The target is a nucleotidyltransferase family protein from Pseudomonadota, possibly a single domain of it.

Target sequence: MEARLHDLLNADPWRMAILHLLRTLDLPDGWVAAGFVRDAVWDHLHGHAPSIPVGDIDIIWFDPIRTDPALDRQIEQQLAALRQDIDWSVKNQARMHLRNRDALYADAADAMRHWTETATAIGVRLTADERLEINAPFGLDDLFGLRLVPGPAFLGARRAIFDARVRTKRWLTRYPRLQPD

The site centres on target residues R95 to A103, an arginine-rich stretch of helix and loop. It also takes in the area around P69 and a patch including W115, F154, R158, I161 and R165.

The starting design is a 92-residue minibinder: MSELSRLLSEFASAAKDFIEAERRGDVEGMDEAFDRVLDAYDDLYPLLAASRRGRPLLKFLAVIVKMLYERLRRATGSGSFSRRRDRRRDSR

Structure prediction before any mutation:
């Protein structure tokens, strides 16, 4: 699974340029995540040409020392100045538990374990020697298996949030091979 | 009115709306009000953290934020509430 993701991303110059850009920021526990990875795999498995994501490009990082909310906005502005065509979302996960109504997170992977879908809880980055690194708290099987699976925090009463996201994102229309949970 | 004064008023208004929603048992209202509390807090943070006089106030606001967060979690942890929006990977 990881080798497939490596090959897919290395063949995508637009996504690789974004990964190189993130690497220059040197954010602690920093990843490009969510739809950046998920849509690349789902497009590939549906025979679609690689697409520019429709929404935000999600950058996450984890630093419990630098939790000033303005720093995330400063990083977004810095990125926007370099890539005006991209709608950046930068979120230090060390402060996001309040927004998500979760207990305090231990790292970026722990934050991702609380995300709505297992297929969305995936981050990628380039190491200093430009090798692809993958952060997948639930592994890659649901993503590559085209399974829409709620994250553990959404199996009970919060399942409605998962259901609403599937509808709002129109994933079953865009990706008809996805297997609903 | 100064930006600081406006943001403090927004924080106070959002916190008041939270308490009023809580009294009505309106968990969705609590949830929406808490997002507004956080929006104001996030905007206040850099203004207050930069000054010696602002840091004690920021600490006080952080205590309020934590208190409301804990109340909201208790209300939603009953298993009956479902948020209309989740902001974890919310993209447009």
């Amino acid at each position: 699974m990881e080798a497939r993701l490596h090959d897919l991303l290395n063949a995508d110059p637009w996504r690789m340029a974004i990964l190189h850009l993130l690497r220059t920021l040197d954010l602690p526990d920093g990843w490009v995540a969510a739809g950046f990875v998920r849509d690349a795999v789902w497009d590939h498995l549906h025979g679609h040409a690689p697409s520019i994501p429709v929404g935000d490009i999600d950058i996450i990082w984890f630093d419990p020392i630098r939790t000033d909310p303005a720093l995330d906005r400063q990083i977004e502005q810095q990125l926007a100045a370099l890539r005006q065509d991209i709608d950046w979302s930068v979120k230090n996960q060390a402060r996001m538990h309040l927004r998500n109504r979760d207990a305090l997170y231990a790292d970026a992977a722990d934050a991702m374990r609380h995300w709505t879908e297992t297929a969305t809880a995936i981050g990628v980055r380039l190491t200093a020697d430009e090798r692809l690194e993958i952060n997948a708290p639930f592994g890659l099987d649901d993503l590559f298996g085209l399974r829409l699976v709620p994250g553990p925090a959404f199996l009970g009463a919060r399942r409605a949030i998962f259901d609403a996201r599937v509808r709002t994102k129109r994933w079953l229309t865009r990706y008809p091979r996805l297997q609903p949970d | 009115m100064s930006e600081l004064s406006r943001l403090l008023s927004e924080f106070a208004s959002a916190a008041k709306d939270f308490i009023e929603a809580e009294r009505r048992g309106d968990v969705e209202g609590m949830d929406e009000a808490f997002d507004r509390v956080l929006d104001a807090y996030d905007d206040l943070y850099p203004l207050l953290a930069a000054s010696r006089r602002g840091r004690p106030l920021l600490k006080f606001l952080a205590v309020i934020v934590k208190m409301l967060y804990e109340r909201l979690r208790r209300a939603t942890g009953s298993g009956s509430f479902s948020r209309r929006r989740d902001r974890r990977r919310d993209s447009r």

Its helix 2 sets D31, D35, D39, D42 and D43 against target arginines, helix 3 meets target L98, R101 and D102, and a C-terminal tail reaches toward target W115 and I161. Every structure and every effect on binding here is a computed prediction, with nothing measured. Each step makes one or more replacements in the binder and is compared with the incumbent, the best design so far.

## Step 1: position 70

Following E to A at position 70, predicted binding is essentially unaltered. Neither side chain makes steady contact with the target, so this helix 3 position appears to contribute little. The starting design remains the incumbent.

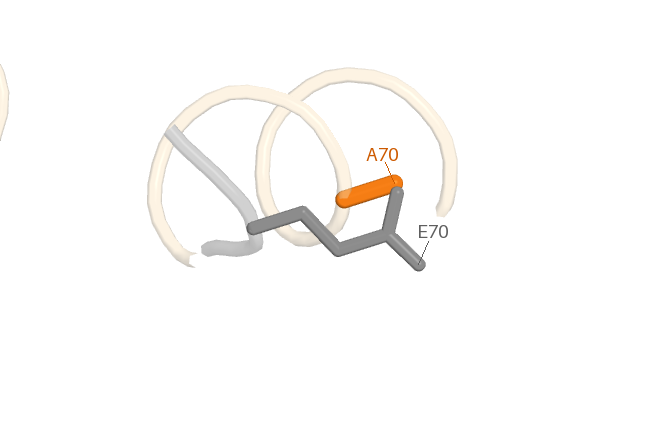
E to A at position 70, with no target residue near enough to draw; close-ups show old side chains gray, new ones orange and target residues blue. In every panel, a dashed line is a polar contact in that particular model; the text counts only contacts that most of the models share.

## Step 2: positions 38, 39, 83 and 88

The variant with L to W at position 38, D to Q at 39, R to M at 83 and R to V at 88 is predicted to underperform the incumbent badly. No reliable pose emerges, and it is dropped. Binder L38 packs against target L98 and R99, where tryptophan may be too bulky. The replacements also remove the charges that pair binder D39 with target R99 and binder R88 with target D102, so blame cannot be assigned.

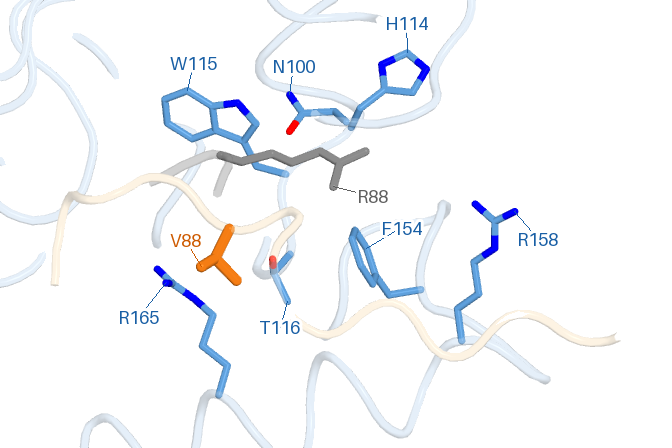
R to V at position 88, near target N100, H114 and W115.

## Step 3: positions 39, 73 and 89

Carrying D to S at position 39, R to K at 73 and R to K at 89, the binder is expected to interact far more weakly. Its placement becomes uncertain, and the incumbent stands. Serine cannot keep the salt bridge to target R99, and lysine may not reproduce binder R73's hydrogen bond to the target R101 backbone. Binder R89 has no steady contact to lose.

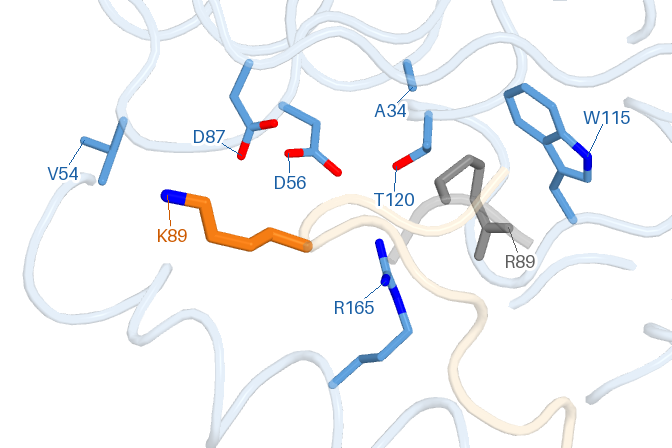
R to K at position 89, laid onto the earlier pose near target D56, W115 and R165.

## Step 4: positions 31, 45 and 92

The model says D to N at position 31, Y to K at 45 and R to F at 92 weaken the interface. In a shifted pose, binder N31 hydrogen-bonds to target R101 but lacks the salt bridge, while binder K45 only grazes target D68 and P69, where tyrosine packed. These losses may outweigh the new contacts, including binder F92 against target W115 and R165. Nothing is kept.

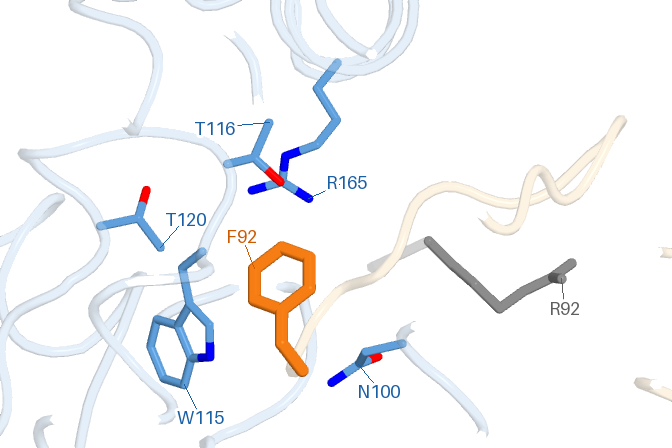
R to F at position 92, with the old binder laid onto the new pose near target W115 and R165.

## Step 5: position 80

The variant with S to P at position 80 is built from the incumbent and is predicted to be the weaker binder. Serine hardly reaches target A157, whereas proline packs on target R158 and hydrogen-bonds to it through the backbone. Binder D90 also gains a salt bridge to target R165. These gains do not explain the decline, and the variant is set aside.

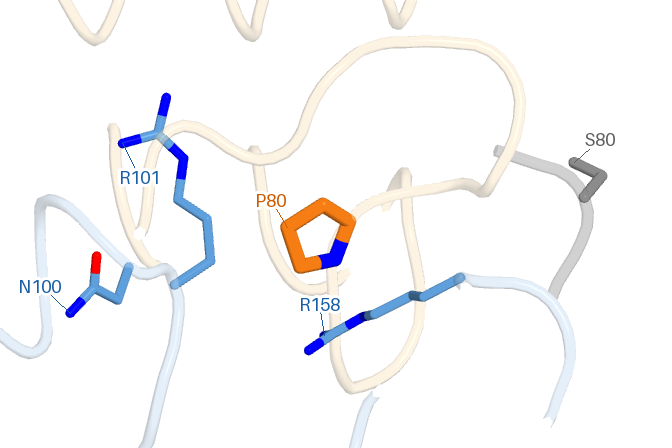
S to P at position 80, with the old binder laid onto the new pose near target N100, R101 and R158.

## Step 6: positions 45, 73 and 92

Following Y to L at position 45, R to H at 73 and R to Y at 92, predicted binding is sharply reduced. There is no dependable pose, and the incumbent stays. Leucine may cover target D68 and P69 less well than tyrosine, and histidine may be too short to reach the target R101 backbone.

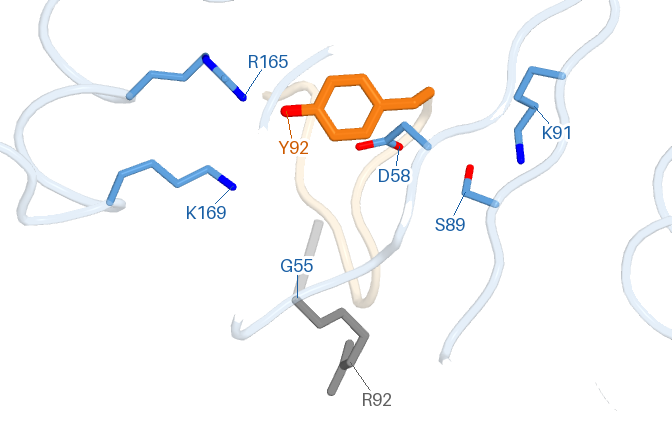
R to Y at position 92, laid onto the earlier pose near target D58, K91 and R165.

## Step 7: positions 39, 43, 81 and 92

With D to G at position 39, D to E at 43, F to Y at 81 and R to Y at 92, modelled binding falls far below the incumbent's. The variant has no convincing placement and is discarded. Glycine removes the salt bridge to target R99 and may loosen helix 2. Glutamate keeps the charge facing target R73, and neither tail position had steady contacts, making position 39 a plausible but unproven culprit.

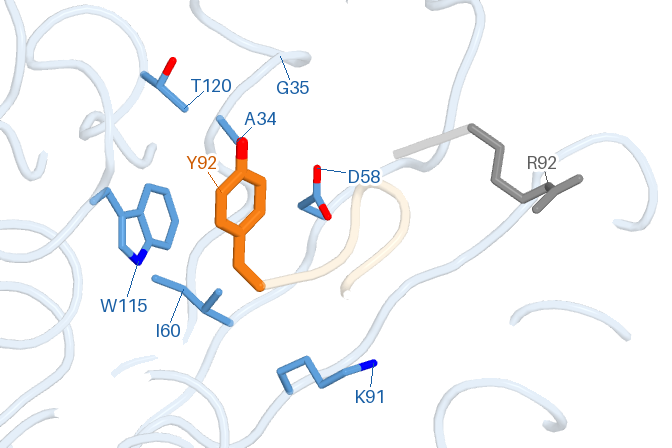
R to Y at position 92, laid onto the earlier pose near target A34, D58 and W115.

## Step 8: position 81

Carrying F to L at position 81, the binder forms a predicted interaction that roughly matches the incumbent's. Phenylalanine has no steady partner and leucine just brushes target R158, so the ring seems dispensable. The replacement is not adopted.

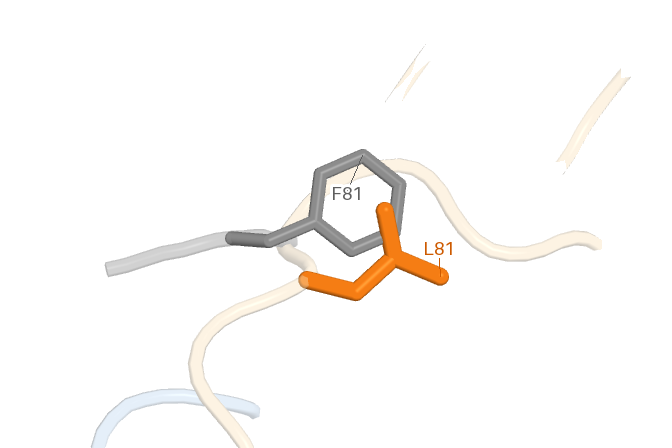
F to L at position 81, with no target residue close enough to draw.

## Step 9: positions 90, 91 and 92

The model says D to N at position 90, S to L at 91 and R to K at 92 strengthen the interface. The pose shifts, and the tail leaves target D56. Binder N90 hydrogen-bonds to target D102, R158 and the H114 backbone, while binder L91 packs on target M96 and R99. Binder K92 lies against target A34 and W115, despite the like charge of target R165 nearby.

A neutral amide plausibly sits beside target D102 more easily than an acid would, and leucine adds nonpolar surface. The three share the credit, and this variant becomes the incumbent.

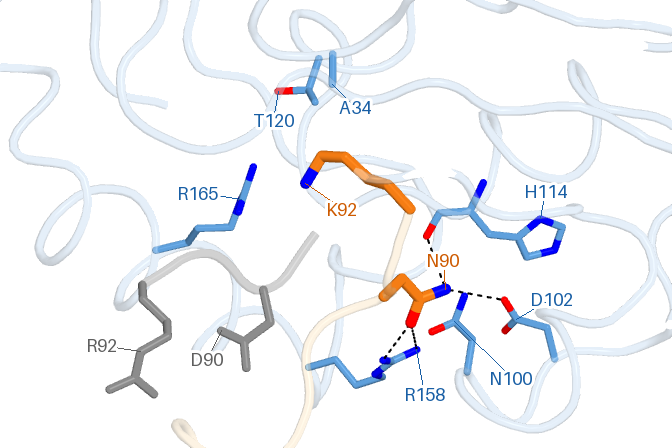
R to K at position 92 and D to N at 90, with the old binder laid onto the new pose near target A34, D102, H114 and R158.

## Step 10: positions 42, 91 and 92

Built from the new incumbent, the variant with D to N at position 42, L to V at 91 and K to R at 92 is predicted to be much the weaker binder. Binder N42 still packs on target P69 but loses the salt bridges to target R95 and R99, a likely cost. The pose moves, binder V91 and R92 both pack on target W115, and helix 3 loses contact with target H97 and A103. The incumbent stays.

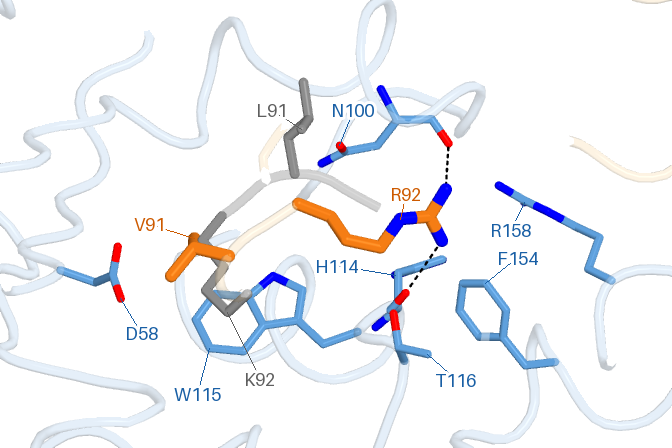
K to R at position 92 and L to V at 91, near target N100, H114 and W115.

## Step 11: positions 38, 85, 89 and 91

Following L to F at position 38, R to K at 85, R to W at 89 and L to Y at 91, predicted binding drops steeply. No trustworthy pose remains, and nothing carries forward. Both leucines pack against target R99 and its neighbours, where larger rings may not fit. Removing binder R89's charge near target R165 does not rescue the combination.

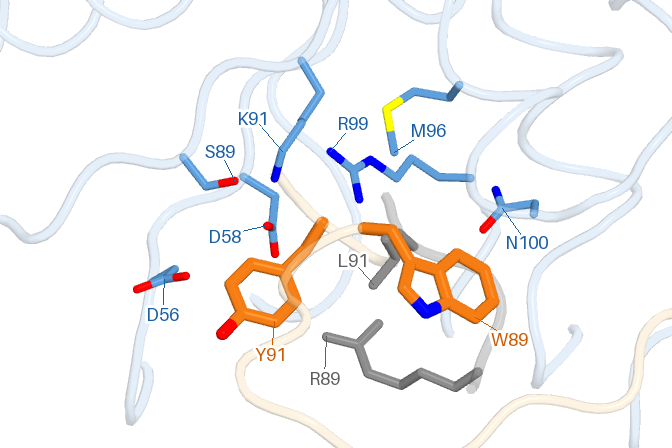
L to Y at position 91 and R to W at 89, laid onto the earlier pose near target D56, M96 and R99.

## Step 12: positions 42, 72 and 85

The variant with D to H at position 42, L to E at 72 and R to Y at 85 is expected to underperform the incumbent by a wide margin. Its pose is unresolved, and it is dropped. Histidine lacks the negative charge that pairs with target R95 and R99. Glutamate might seem a good partner for target R101, but it sacrifices binder L72's nonpolar packing on that residue.

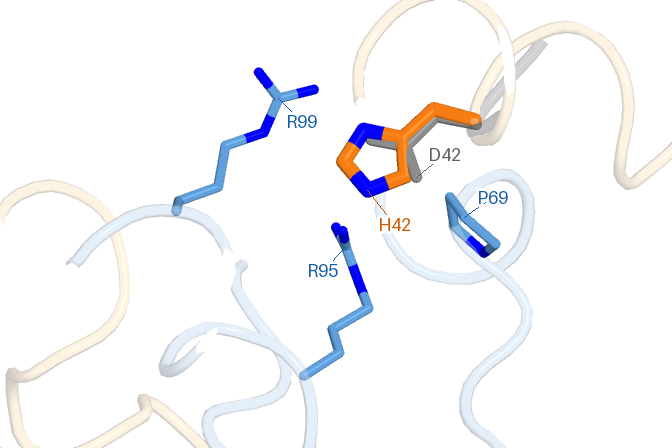
D to H at position 42, laid onto the earlier pose near target P69, R95 and R99.

## Step 13: position 69

Carrying Y to H at position 69, the binder is predicted to interact more strongly than the incumbent. Histidine keeps the packing on target L98 and the hydrogen bond to the target D102 backbone, but gives up target H97. Binder V65 now reaches target L98 and binder R88 packs on target N100, although binder D42 loses its bridge to target R95. The smaller ring may let helix 3 settle closer. This variant takes over as incumbent.

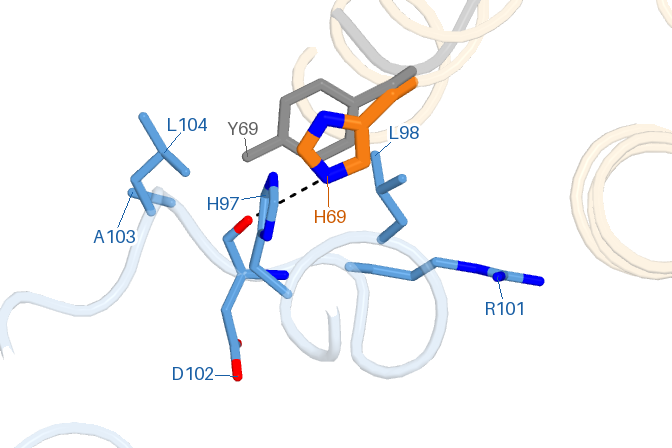
Y to H at position 69, near target H97, L98 and D102.

## Step 14: position 86

The model says D to S at position 86 leaves the interface about as strong as before. Aspartate only skims target I161 and serine has no steady contact, so little seems at stake. The incumbent is unchanged.

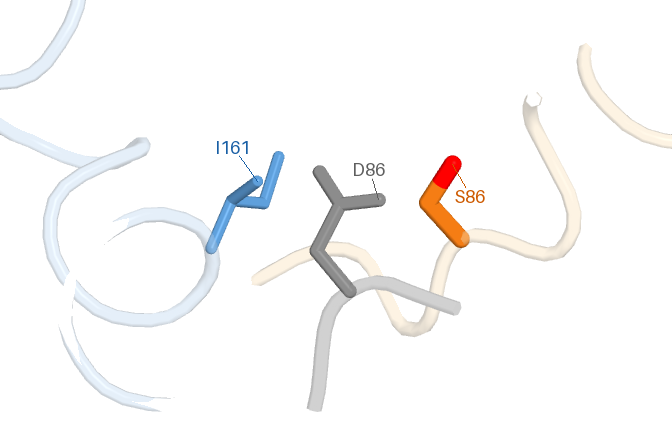
D to S at position 86, near target I161.

## Step 15: positions 80, 82, 84 and 86

Built from the incumbent, the variant with S to P at positions 80 and 82, R to Q at 84 and D to S at 86 is the stronger binder in the prediction. Neither original serine held a steady contact. Now both prolines pack on target I161, binder P80 also meets target F154, and the backbones of binder T76, S78 and P80 hydrogen-bond to target R158. Binder D42 regains target R95, while binder R88 loses its packing on target N100. Binder Q84 and S86 have no steady partners.

The prolines may stiffen the tail into a shape that suits this patch. However, proline 80 alone lowered predicted binding in step 5, so any benefit seems to depend on context. All four replacements enter the incumbent.

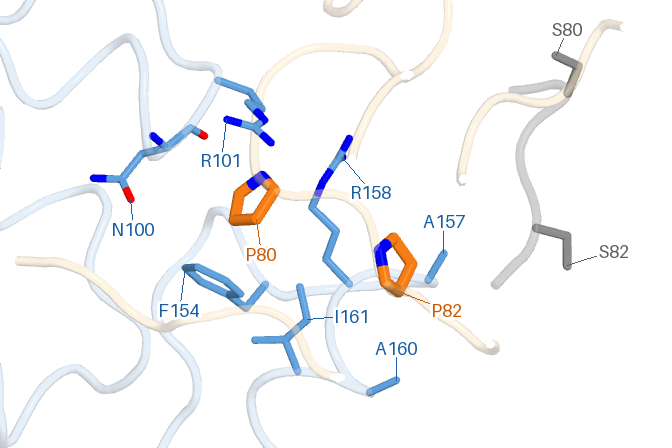
S to P at positions 80 and 82, with the old binder laid onto the new pose near target F154, R158 and I161.

## Step 16: positions 38, 43, 79 and 92

Following L to F at position 38, D to S at 43, G to S at 79 and K to V at 92, expected binding is greatly reduced. The variant has no reliable placement and is not kept. Position 38 again receives a ring, and valine may be too short to reach target A34 and W115. Binder G79 makes backbone hydrogen bonds to target R101 and R158, possibly in a geometry serine resists. Binder D43 by now scarcely contacts target R73.

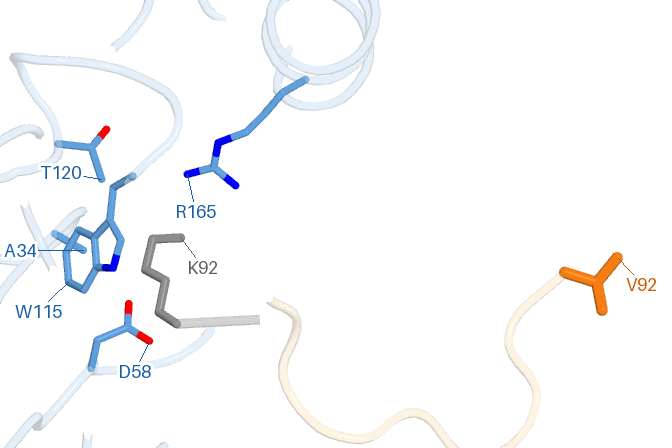
K to V at position 92, laid onto the earlier pose near target A34, W115 and R165.

## Step 17: positions 38, 46, 76 and 92

With L to I at position 38, P to A at 46, T to P at 76 and K to R at 92, predicted binding trails far behind the incumbent's. Binder I38 preserves the packing on target L98 and R99, and binder R92 gains a salt bridge to target D58. But binder A46 loses target A70, binder P76 and S78 no longer bond to target R158, and binder G79 and P80 lose target R101 and F154, respectively. Proline may distort the end of helix 3 and displace the following loop. The incumbent stands.

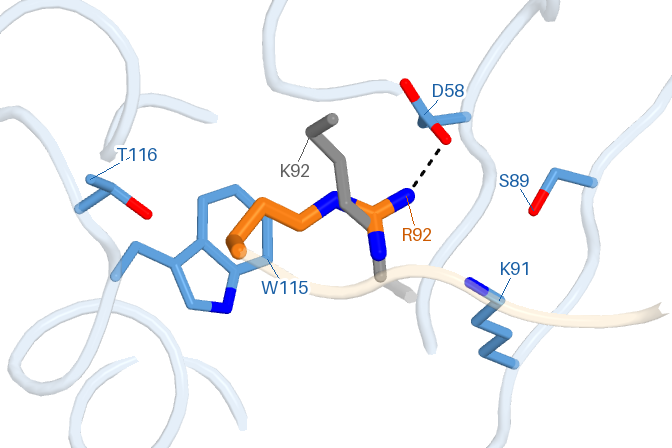
K to R at position 92, with the old binder laid onto the new pose near target D58, K91 and W115.

## Step 18: positions 31, 42, 78 and 82

Carrying D to Y at positions 31 and 42, S to D at 78 and P to Y at 82, the binder is expected to interact far more weakly than the incumbent. No credible pose is found, and the variant is dropped. Losing both acids removes salt bridges to target R95, R99 and R101, a likely cause. The tail replacements may also disturb contacts with target R158 and I161.

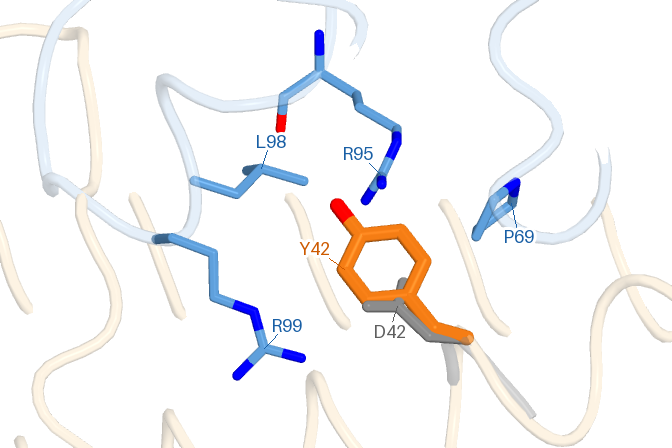
D to Y at position 42, laid onto the earlier pose near target P69, R95 and R99.

## What the target wants

The best design overall comes from step 15 and also carries the replacements from steps 9 and 13. It has a confidently modelled interface and is predicted to bind far better than the start.

Final sequence: MSELSRLLSEFASAAKDFIEAERRGDVEGMDEAFDRVLDAYDDLYPLLAASRRGRPLLKFLAVIVKMLHERLRRATGSGPFPRQRSRRRNLK

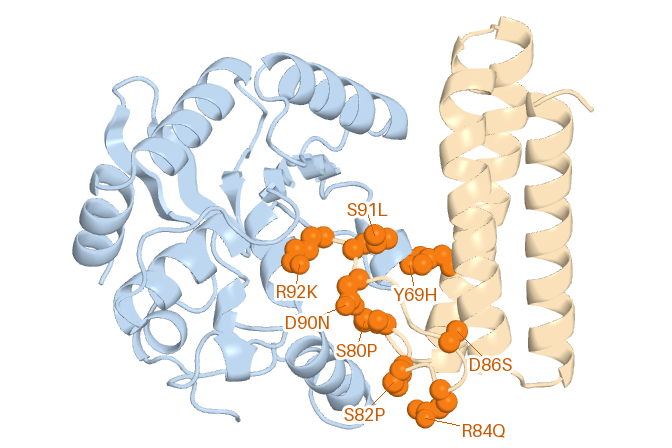
The final complex, with the target pale blue, the binder pale orange and side chains that differ from the start as orange spheres.

The predictions favor acids at binder positions 31, 35, 39 and 42, facing target R95, R99 and R101. Around them, binder F34, L38, V65 and L72 supply nonpolar packing on target L98, R99 and R101, while binder Y45 and P46 cover target D68 to A70. Binder R73 hydrogen-bonds to the target R101 backbone. Histidine over tyrosine at binder position 69 is the only gain traced to a single replacement.

In the tail, the predictions favor backbone hydrogen bonds from binder positions 76 and 78 to 80 to target R158, with glycine at 79 and prolines at 80 and 82 against the target's F154 and I161 patch. Binder N90, L91 and K92 help as a group, though only K92 retains steady contacts in the final model, on target A34 and W115. Binder positions 70, 81 and 86 appear tolerant of the replacements tried.

The predictions argue against removing the acids at binder positions 31, 39 and 42, placing an aromatic ring at 38, replacing arginine at 73 or putting proline at 76. Each of these was tried only alongside other replacements, so the individual warnings remain inferences.